Antibody variants against a bacterial plasmid maintenance system killer protein

A loop asparagine stands out in the modelled binding site on the plasmid maintenance system killer protein, where it hydrogen-bonds to the backbone of the starting antibody Fv. The surrounding surface mixes hydrophobic side chains with aspartates. All structures and outcomes described here are computed, and none is measured.

Target: MIINFADKVTEDIFNGLDSKAARSVPQTIWRTAVRKLDMINAAAEIRDLRVPPANRLEKLKGNLSDFYSIRINDQYRIIFRWNNHNAEDVLITDYH

Starting Fv: VH: QVQLQESGPGLVKPSETLSLTCTVSGFSISRYNSHWVRQAPGKGLEWLGVIKSGGGASYNTPFTSRLTISVDTSKNQFSLKLSSVTAADTAVYYCARDEAIAYDHWGQGTLVTVSS VL: EIVLTQSPDFQSVTPKEKVTITCRASQSVSTLLHWYQQKPDQSPKLLIKHASTLQSGIPSRFSGSGSGTDFTLTINSLEAEDAATYYCQQIFASPVTFGQGTKLEIK

Folding the sequences together gives this model.
Amino acid sequence: MIINFADKVTEDIFNGLDSKAARSVPQTIWRTAVRKLDMINAAAEIRDLRVPPANRLEKLKGNLSDFYSIRINDQYRIIFRWNNHNAEDVLITDYH
Amino acid sequence: QVQLQESGPGLVKPSETLSLTCTVSGFSISRYNSHWVRQAPGKGLEWLGVIKSGGGASYNTPFTSRLTISVDTSKNQFSLKLSSVTAADTAVYYCARDEAIAYDHWGQGTLVTVSS
Amino acid sequence: EIVLTQSPDFQSVTPKEKVTITCRASQSVSTLLHWYQQKPDQSPKLLIKHASTLQSGIPSRFSGSGSGTDFTLTINSLEAEDAATYYCQQIFASPVTFGQGTKLEIK
């Protein structure tokens, strides 16, 4: 389950709020972002997020080595920590 | 109340080892990544390295041969050792907590002067 | 390593004016960029995290924007207490790097 979000933008998108914060992410990706966030929220184990393969689940390196990443599209990703069946510090990021 | 505090000698001789400890309270150091950052007088901020919640350390490239960051979870402390110091290592040294991939709390800083 | 270049290096400003500080990254850092305020003889203080999220306890006159390589810190209606040096920081790639700083002084 998602325990918390790292910013208000990600939280508002997850909750379906059309706020000024949420609009900093293009509305064209909101449906996909919500669907991917719902997958993270529903996942029992980190490996559940390997499906669908388009998620491109990976563990990040360097400063972000505590984080996993799944893709929204070629530009946007969701990054998050995974701890004991929970996702923490969930963040939509512009990763181009 | 989250608090970090640096401690150690304020004066170190050239070629010796600079040794600092950061004591944390209000959180468990084993739950967060912890960083060292320094600032030479009148200069900007320079990241030194991190000790991760799992105990692994990573260092900024210029310091890889001289820098060790370690943790003592039983004392809720992490430390820095910088060997073979020169006057260029004179700086204010800060410890910082990594929360949600941002440094939300910093120690007050301690000035270390490298001088004969 | 990723170089962060701030502009301007120094600015003398009048209270109640709008101030804009920019930070340009040598390559994309996504939204993984933070802003810190540092007053003389104090430690840095987190203002804005993840490009645009205001840190708890920071006045709403501070805001941040940007993604990729171009980022902006804005202070709407500057107050005298905002005289400080401001740093951007990227945490996208190792090593972590900071901008050179922007010093704001009151006219």

Antibody residues are marked HC (heavy chain) or LC (light chain), and unmarked residues belong to the target. Numbering is sequential along each chain. Each trial is compared with the parent, the best design up to that point.

Trial 1 makes the replacement HC I101L in CDR-H3, where isoleucine rests against Leu64 and Phe67. The modelled interface improves, and this variant becomes the parent. Leucine meets the same hydrophobic pair, so its different branching probably fits them better.

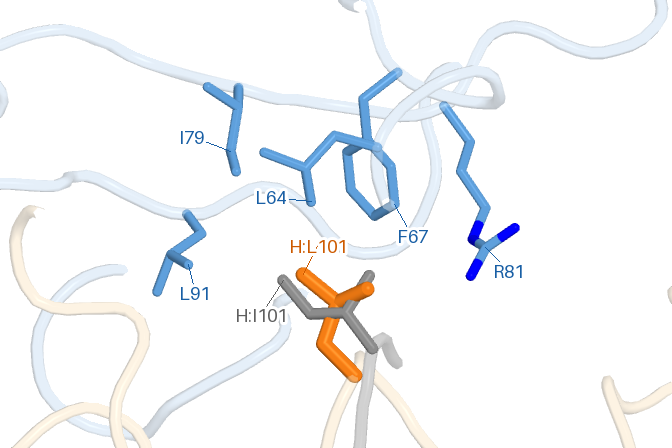
HC I101L with the old side chain in gray, the new one in orange, and target Leu64, Phe67, Ile79 and Leu91 in blue. Here and below, any dashes link polar atoms that lie close in one sampled model; a bond that most other predictions lack is treated as absent in the text.

Trial 2 tests HC N33W + K52Y. The CDR-H1 asparagine hydrogen-bonds to Asp66, while the CDR-H2 lysine forms a salt bridge with Asp66 and a hydrogen bond with Ser65. Predicted binding is much weaker. The complex cannot be placed reliably, plausibly because bulky rings displace the aspartate's polar partners.

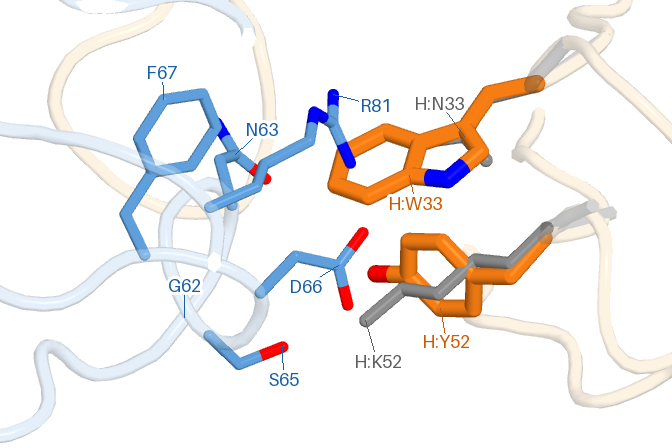
HC N33W + K52Y overlaid on the parent's pose, beside Ser65 and Asp66.

In trial 3, LC S94D replaces a CDR-L3 serine that grazes Gly62 and Asn63. Predicted affinity is essentially unchanged, and serine stays. Aspartate packs against both residues and makes a backbone hydrogen bond to Asn63, but LC Thr31 loses its bond to Thr93, which may cancel the gain.

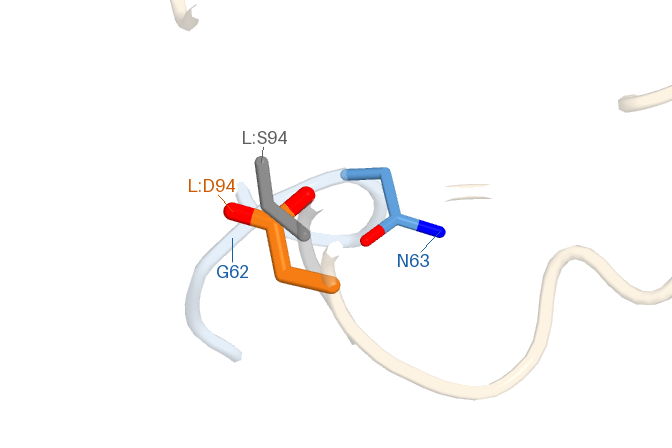
LC S94D beside Gly62 and Asn63.

Trial 4, LC F92T, exchanges a CDR-L3 ring that lies against Tyr95. The modelled interaction gets weaker. Threonine only brushes Asn63, and LC Ser30 also loses contact with Tyr95, so uncompensated loss of packing may be responsible.

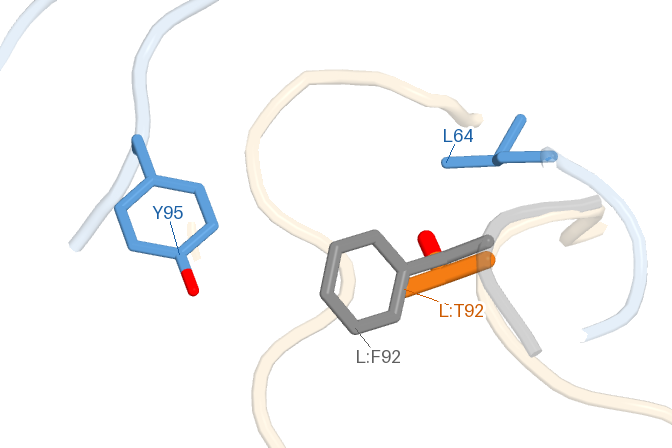
LC F92T with Leu64 and Tyr95.

Trial 5 introduces LC L32D in CDR-L1, where leucine contacts Leu64. Predicted affinity decreases sharply. No dependable binding arrangement emerges, probably because a carboxylate is costly to bury against a hydrophobic surface.

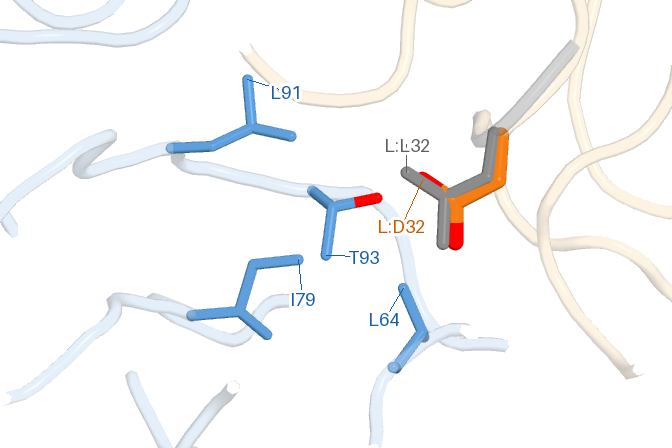
LC L32D overlaid on the parent's pose, near Leu64, Ile79 and Leu91.

In trial 6, HC S58L changes a CDR-H2 serine that has no consistent target contact. Predicted binding is stronger, and the replacement is kept. Leucine settles against Gly62, whose lack of a side chain likely leaves the backbone open to packing. Elsewhere, HC Lys52 gains a hydrogen bond to the Asn63 backbone, while LC Ser30 and LC Thr31 lose theirs to Thr93.

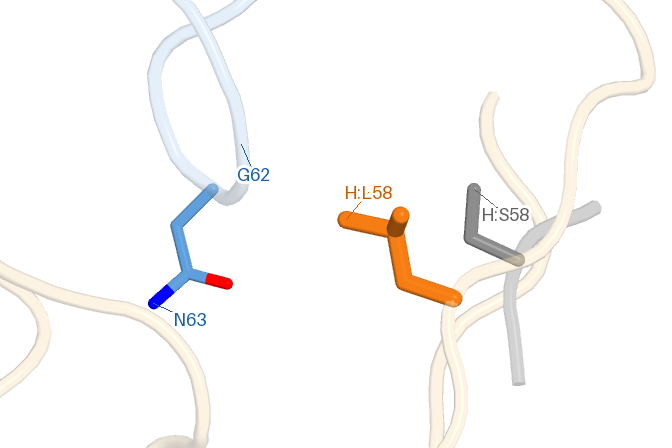
HC S58L beside Gly62 and Asn63.

Trial 7 tests LC L32N at a leucine that now lightly touches Leu64 and Leu91. The modelled interface deteriorates severely. The complex has no reliable placement. Because asparagine is neutral, this result and trial 5 together suggest that polarity, even without charge, suits this position poorly.

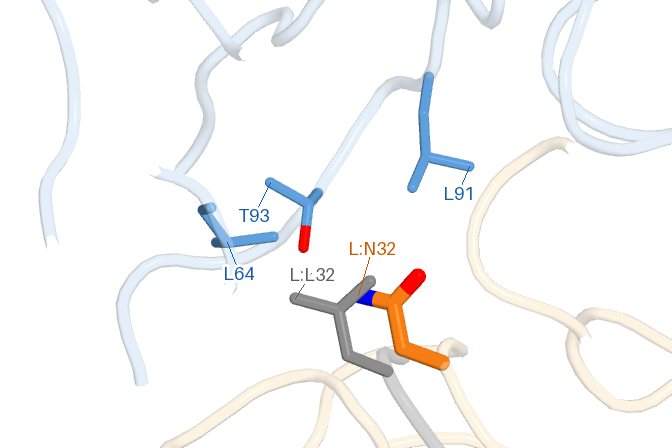
LC L32N with Leu64, Leu91 and Thr93.

Trial 8 combines HC D98E + LC I91T. The CDR-H3 aspartate just reaches Arg81, and the CDR-L3 isoleucine hydrogen-bonds to Asn63 through its backbone. Predicted affinity increases, and both replacements carry forward. Threonine preserves the backbone bond, and LC Leu32 gains packing against Leu91. The glutamate, however, lies near the similarly charged Asp66, so the contacts do not clearly explain the gain, and neither replacement can be credited alone.

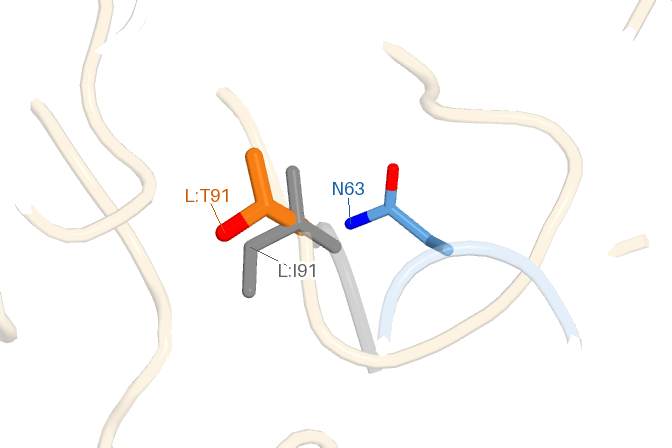
LC I91T beside Asn63.

Trial 9, HC L58F, enlarges the side chain lying on Gly62. The modelled interaction gets much weaker. Phenylalanine finds no stable contact, and LC Ser94 loses its hydrogen bond to the Asn63 backbone. The rigid ring probably cannot follow this loop as leucine does.

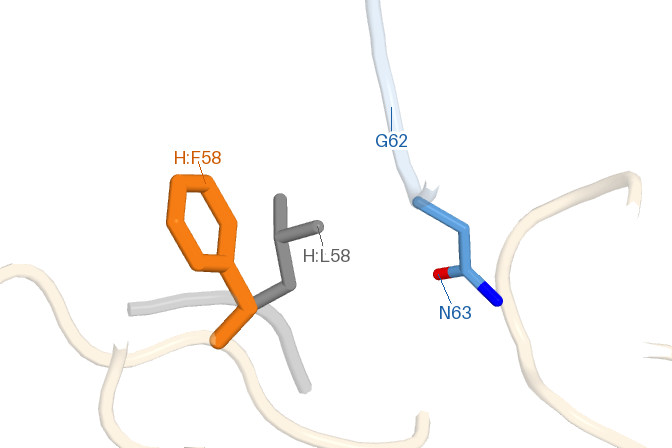
HC L58F beside Gly62 and Asn63.

In trial 10, LC H50F alters a CDR-L2 histidine that sits against Ala6, Asp7 and Leu91. Predicted binding is weaker. Phenylalanine keeps the same neighbours, so the contacts offer no explanation, although a polar ring may be the better companion for Asp7.

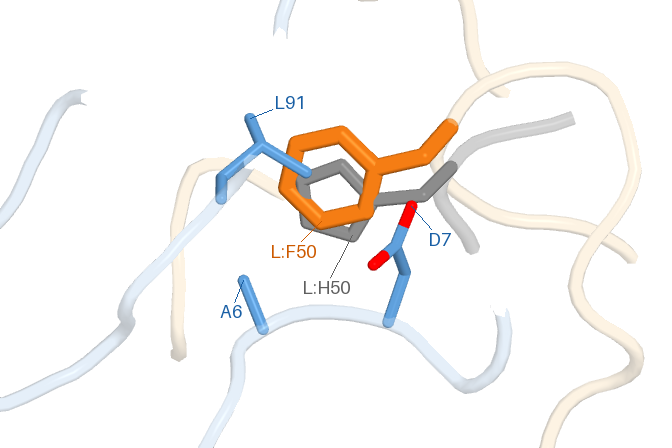
LC H50F with Ala6, Asp7 and Leu91.

Trial 11, LC H50M + S94Q, changes that histidine along with the serine bonded to the Asn63 backbone. The modelled interface deteriorates. Methionine retains the histidine's contacts, but glutamine only skims Gly62 and Asn63, and HC Leu58 loses its packing against Gly62. Disturbance of that loop is a possible cause, though the two replacements are not separated.

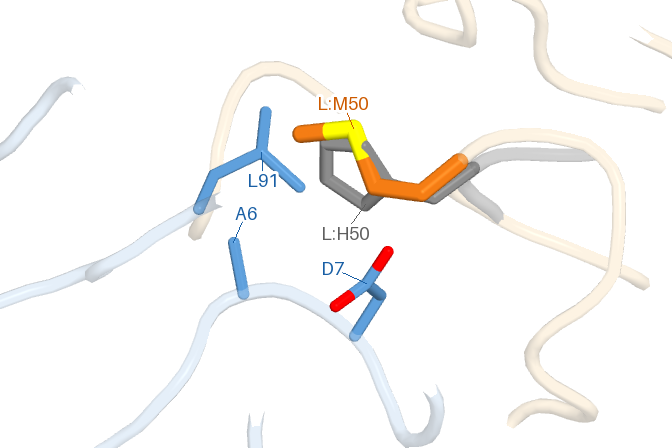
LC H50M with Ala6, Asp7 and Leu91.

Trial 12 pairs LC L32I + F92S, where leucine contacts Leu64 and Leu91 and phenylalanine contacts Tyr95. The modelled interaction gets stronger, making this the parent. Isoleucine keeps Leu91, while serine gives up Tyr95 and scarcely reaches Leu64. LC Thr53 gains contact with Asp7, and LC Ser94 trades its Asn63 hydrogen bond for packing. Given trial 4, isoleucine may offset the loss of the ring, but neither replacement is tested alone.

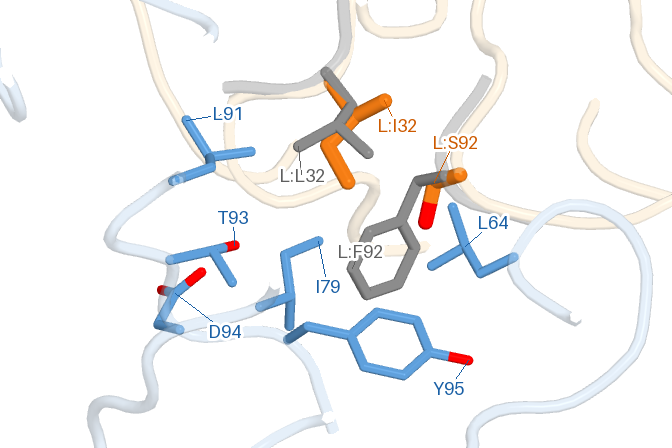
LC L32I + F92S with Leu64, Leu91 and Tyr95.

Trial 13 makes HC A100S + L101Q in CDR-H3, where alanine fits against Ala6 and Asp89 and leucine against Leu64 and Phe67. Predicted affinity decreases greatly. The model yields no trustworthy arrangement, which suggests that the polar pair cannot stand in for nonpolar packing.

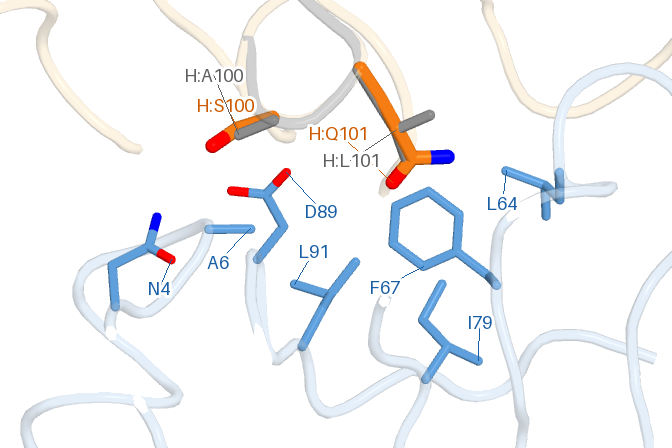
HC A100S + L101Q overlaid on the parent's pose, with Ala6, Leu64, Phe67 and Asp89.

In trial 14, HC N33T + S53E replaces the asparagine bonded to Asp66 and a CDR-H2 serine in marginal contact with Arg81. Predicted binding is far weaker. Threonine hardly reaches Asp66, glutamate grazes Asn83, and the HC Lys52 salt bridge disappears. As in trial 2, depriving Asp66 of its partners is a likely cause, though each replacement's share is unknown.

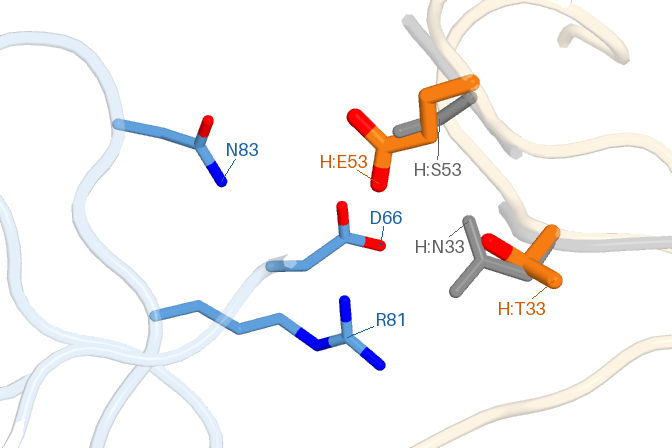
HC N33T + S53E with Asp66, Arg81 and Asn83.

Trial 15, HC A100N, changes only the alanine next to Ala6 and Asp89. The modelled interface deteriorates markedly. Asparagine keeps Ala6 and even hydrogen-bonds to Asp89, so the contacts do not account for the loss. Crowding or the cost of burying an amide may outweigh the new bond.

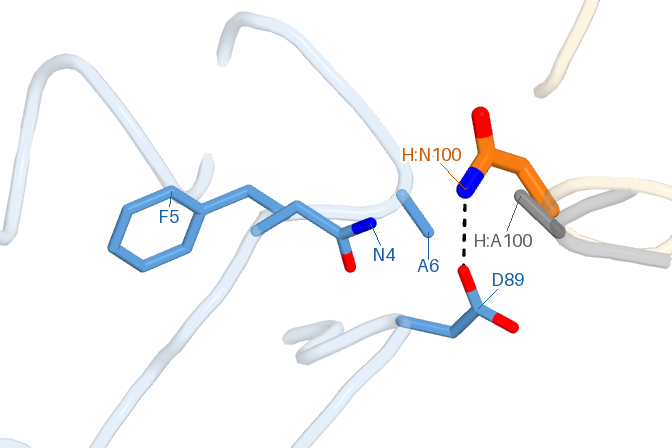
HC A100N with Asn4, Phe5, Ala6 and Asp89.

Trial 16 puts HC A100Y at the same spot against Ala6 and Asp89. The modelled interaction gets far weaker. Tyrosine retains both contacts and adds Asn4. Taken with trial 15, this suggests that larger side chains strain the fit of CDR-H3 even when they touch more of the target.

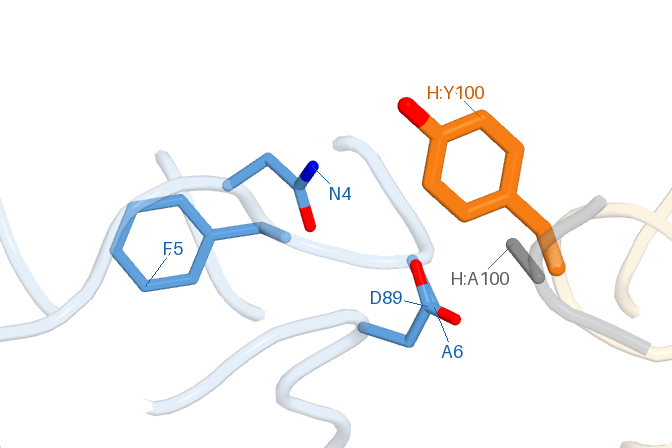
HC A100Y with Asn4, Phe5, Ala6 and Asp89.

The best design overall comes from trial 12 and carries HC S58L + D98E + I101L with LC L32I + I91T + F92S. Its interface is modelled with confidence, and its predicted binding is much stronger than that of the starting Fv.

Final Fv: VH: QVQLQESGPGLVKPSETLSLTCTVSGFSISRYNSHWVRQAPGKGLEWLGVIKSGGGALYNTPFTSRLTISVDTSKNQFSLKLSSVTAADTAVYYCAREEALAYDHWGQGTLVTVSS VL: EIVLTQSPDFQSVTPKEKVTITCRASQSVSTILHWYQQKPDQSPKLLIKHASTLQSGIPSRFSGSGSGTDFTLTINSLEAEDAATYYCQQTSASPVTFGQGTKLEIK

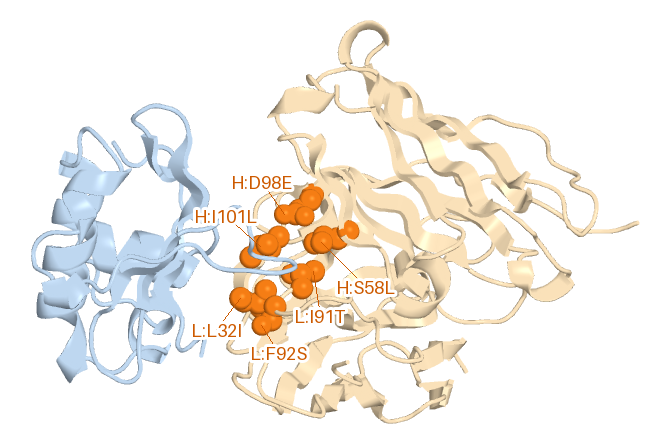
The whole final complex, with the target in pale blue, the antibody in pale orange and side chains that differ from the start as orange spheres.

Against this target, the predictions favor aliphatic side chains of closely matched size: leucine at HC 101 on Leu64 and Phe67, leucine at HC 58 on Gly62, a small alanine at HC 100 by Ala6 and Asp89, and isoleucine or leucine at LC 32 on Leu91. Among polar contacts, they favor HC Asn33 and HC Lys52 as partners for Asp66, histidine at LC 50 beside Ala6, Asp7 and Leu91, and a backbone hydrogen bond from LC 91 to Asn63.

They disfavor polar residues at LC 32, larger residues at HC 100, a polar pair at HC 100 and 101, phenylalanine at HC 58, and replacements that strip Asp66 of its partners. Packing on Tyr95 appears dispensable in some combinations, and an extra contact does not by itself raise predicted affinity.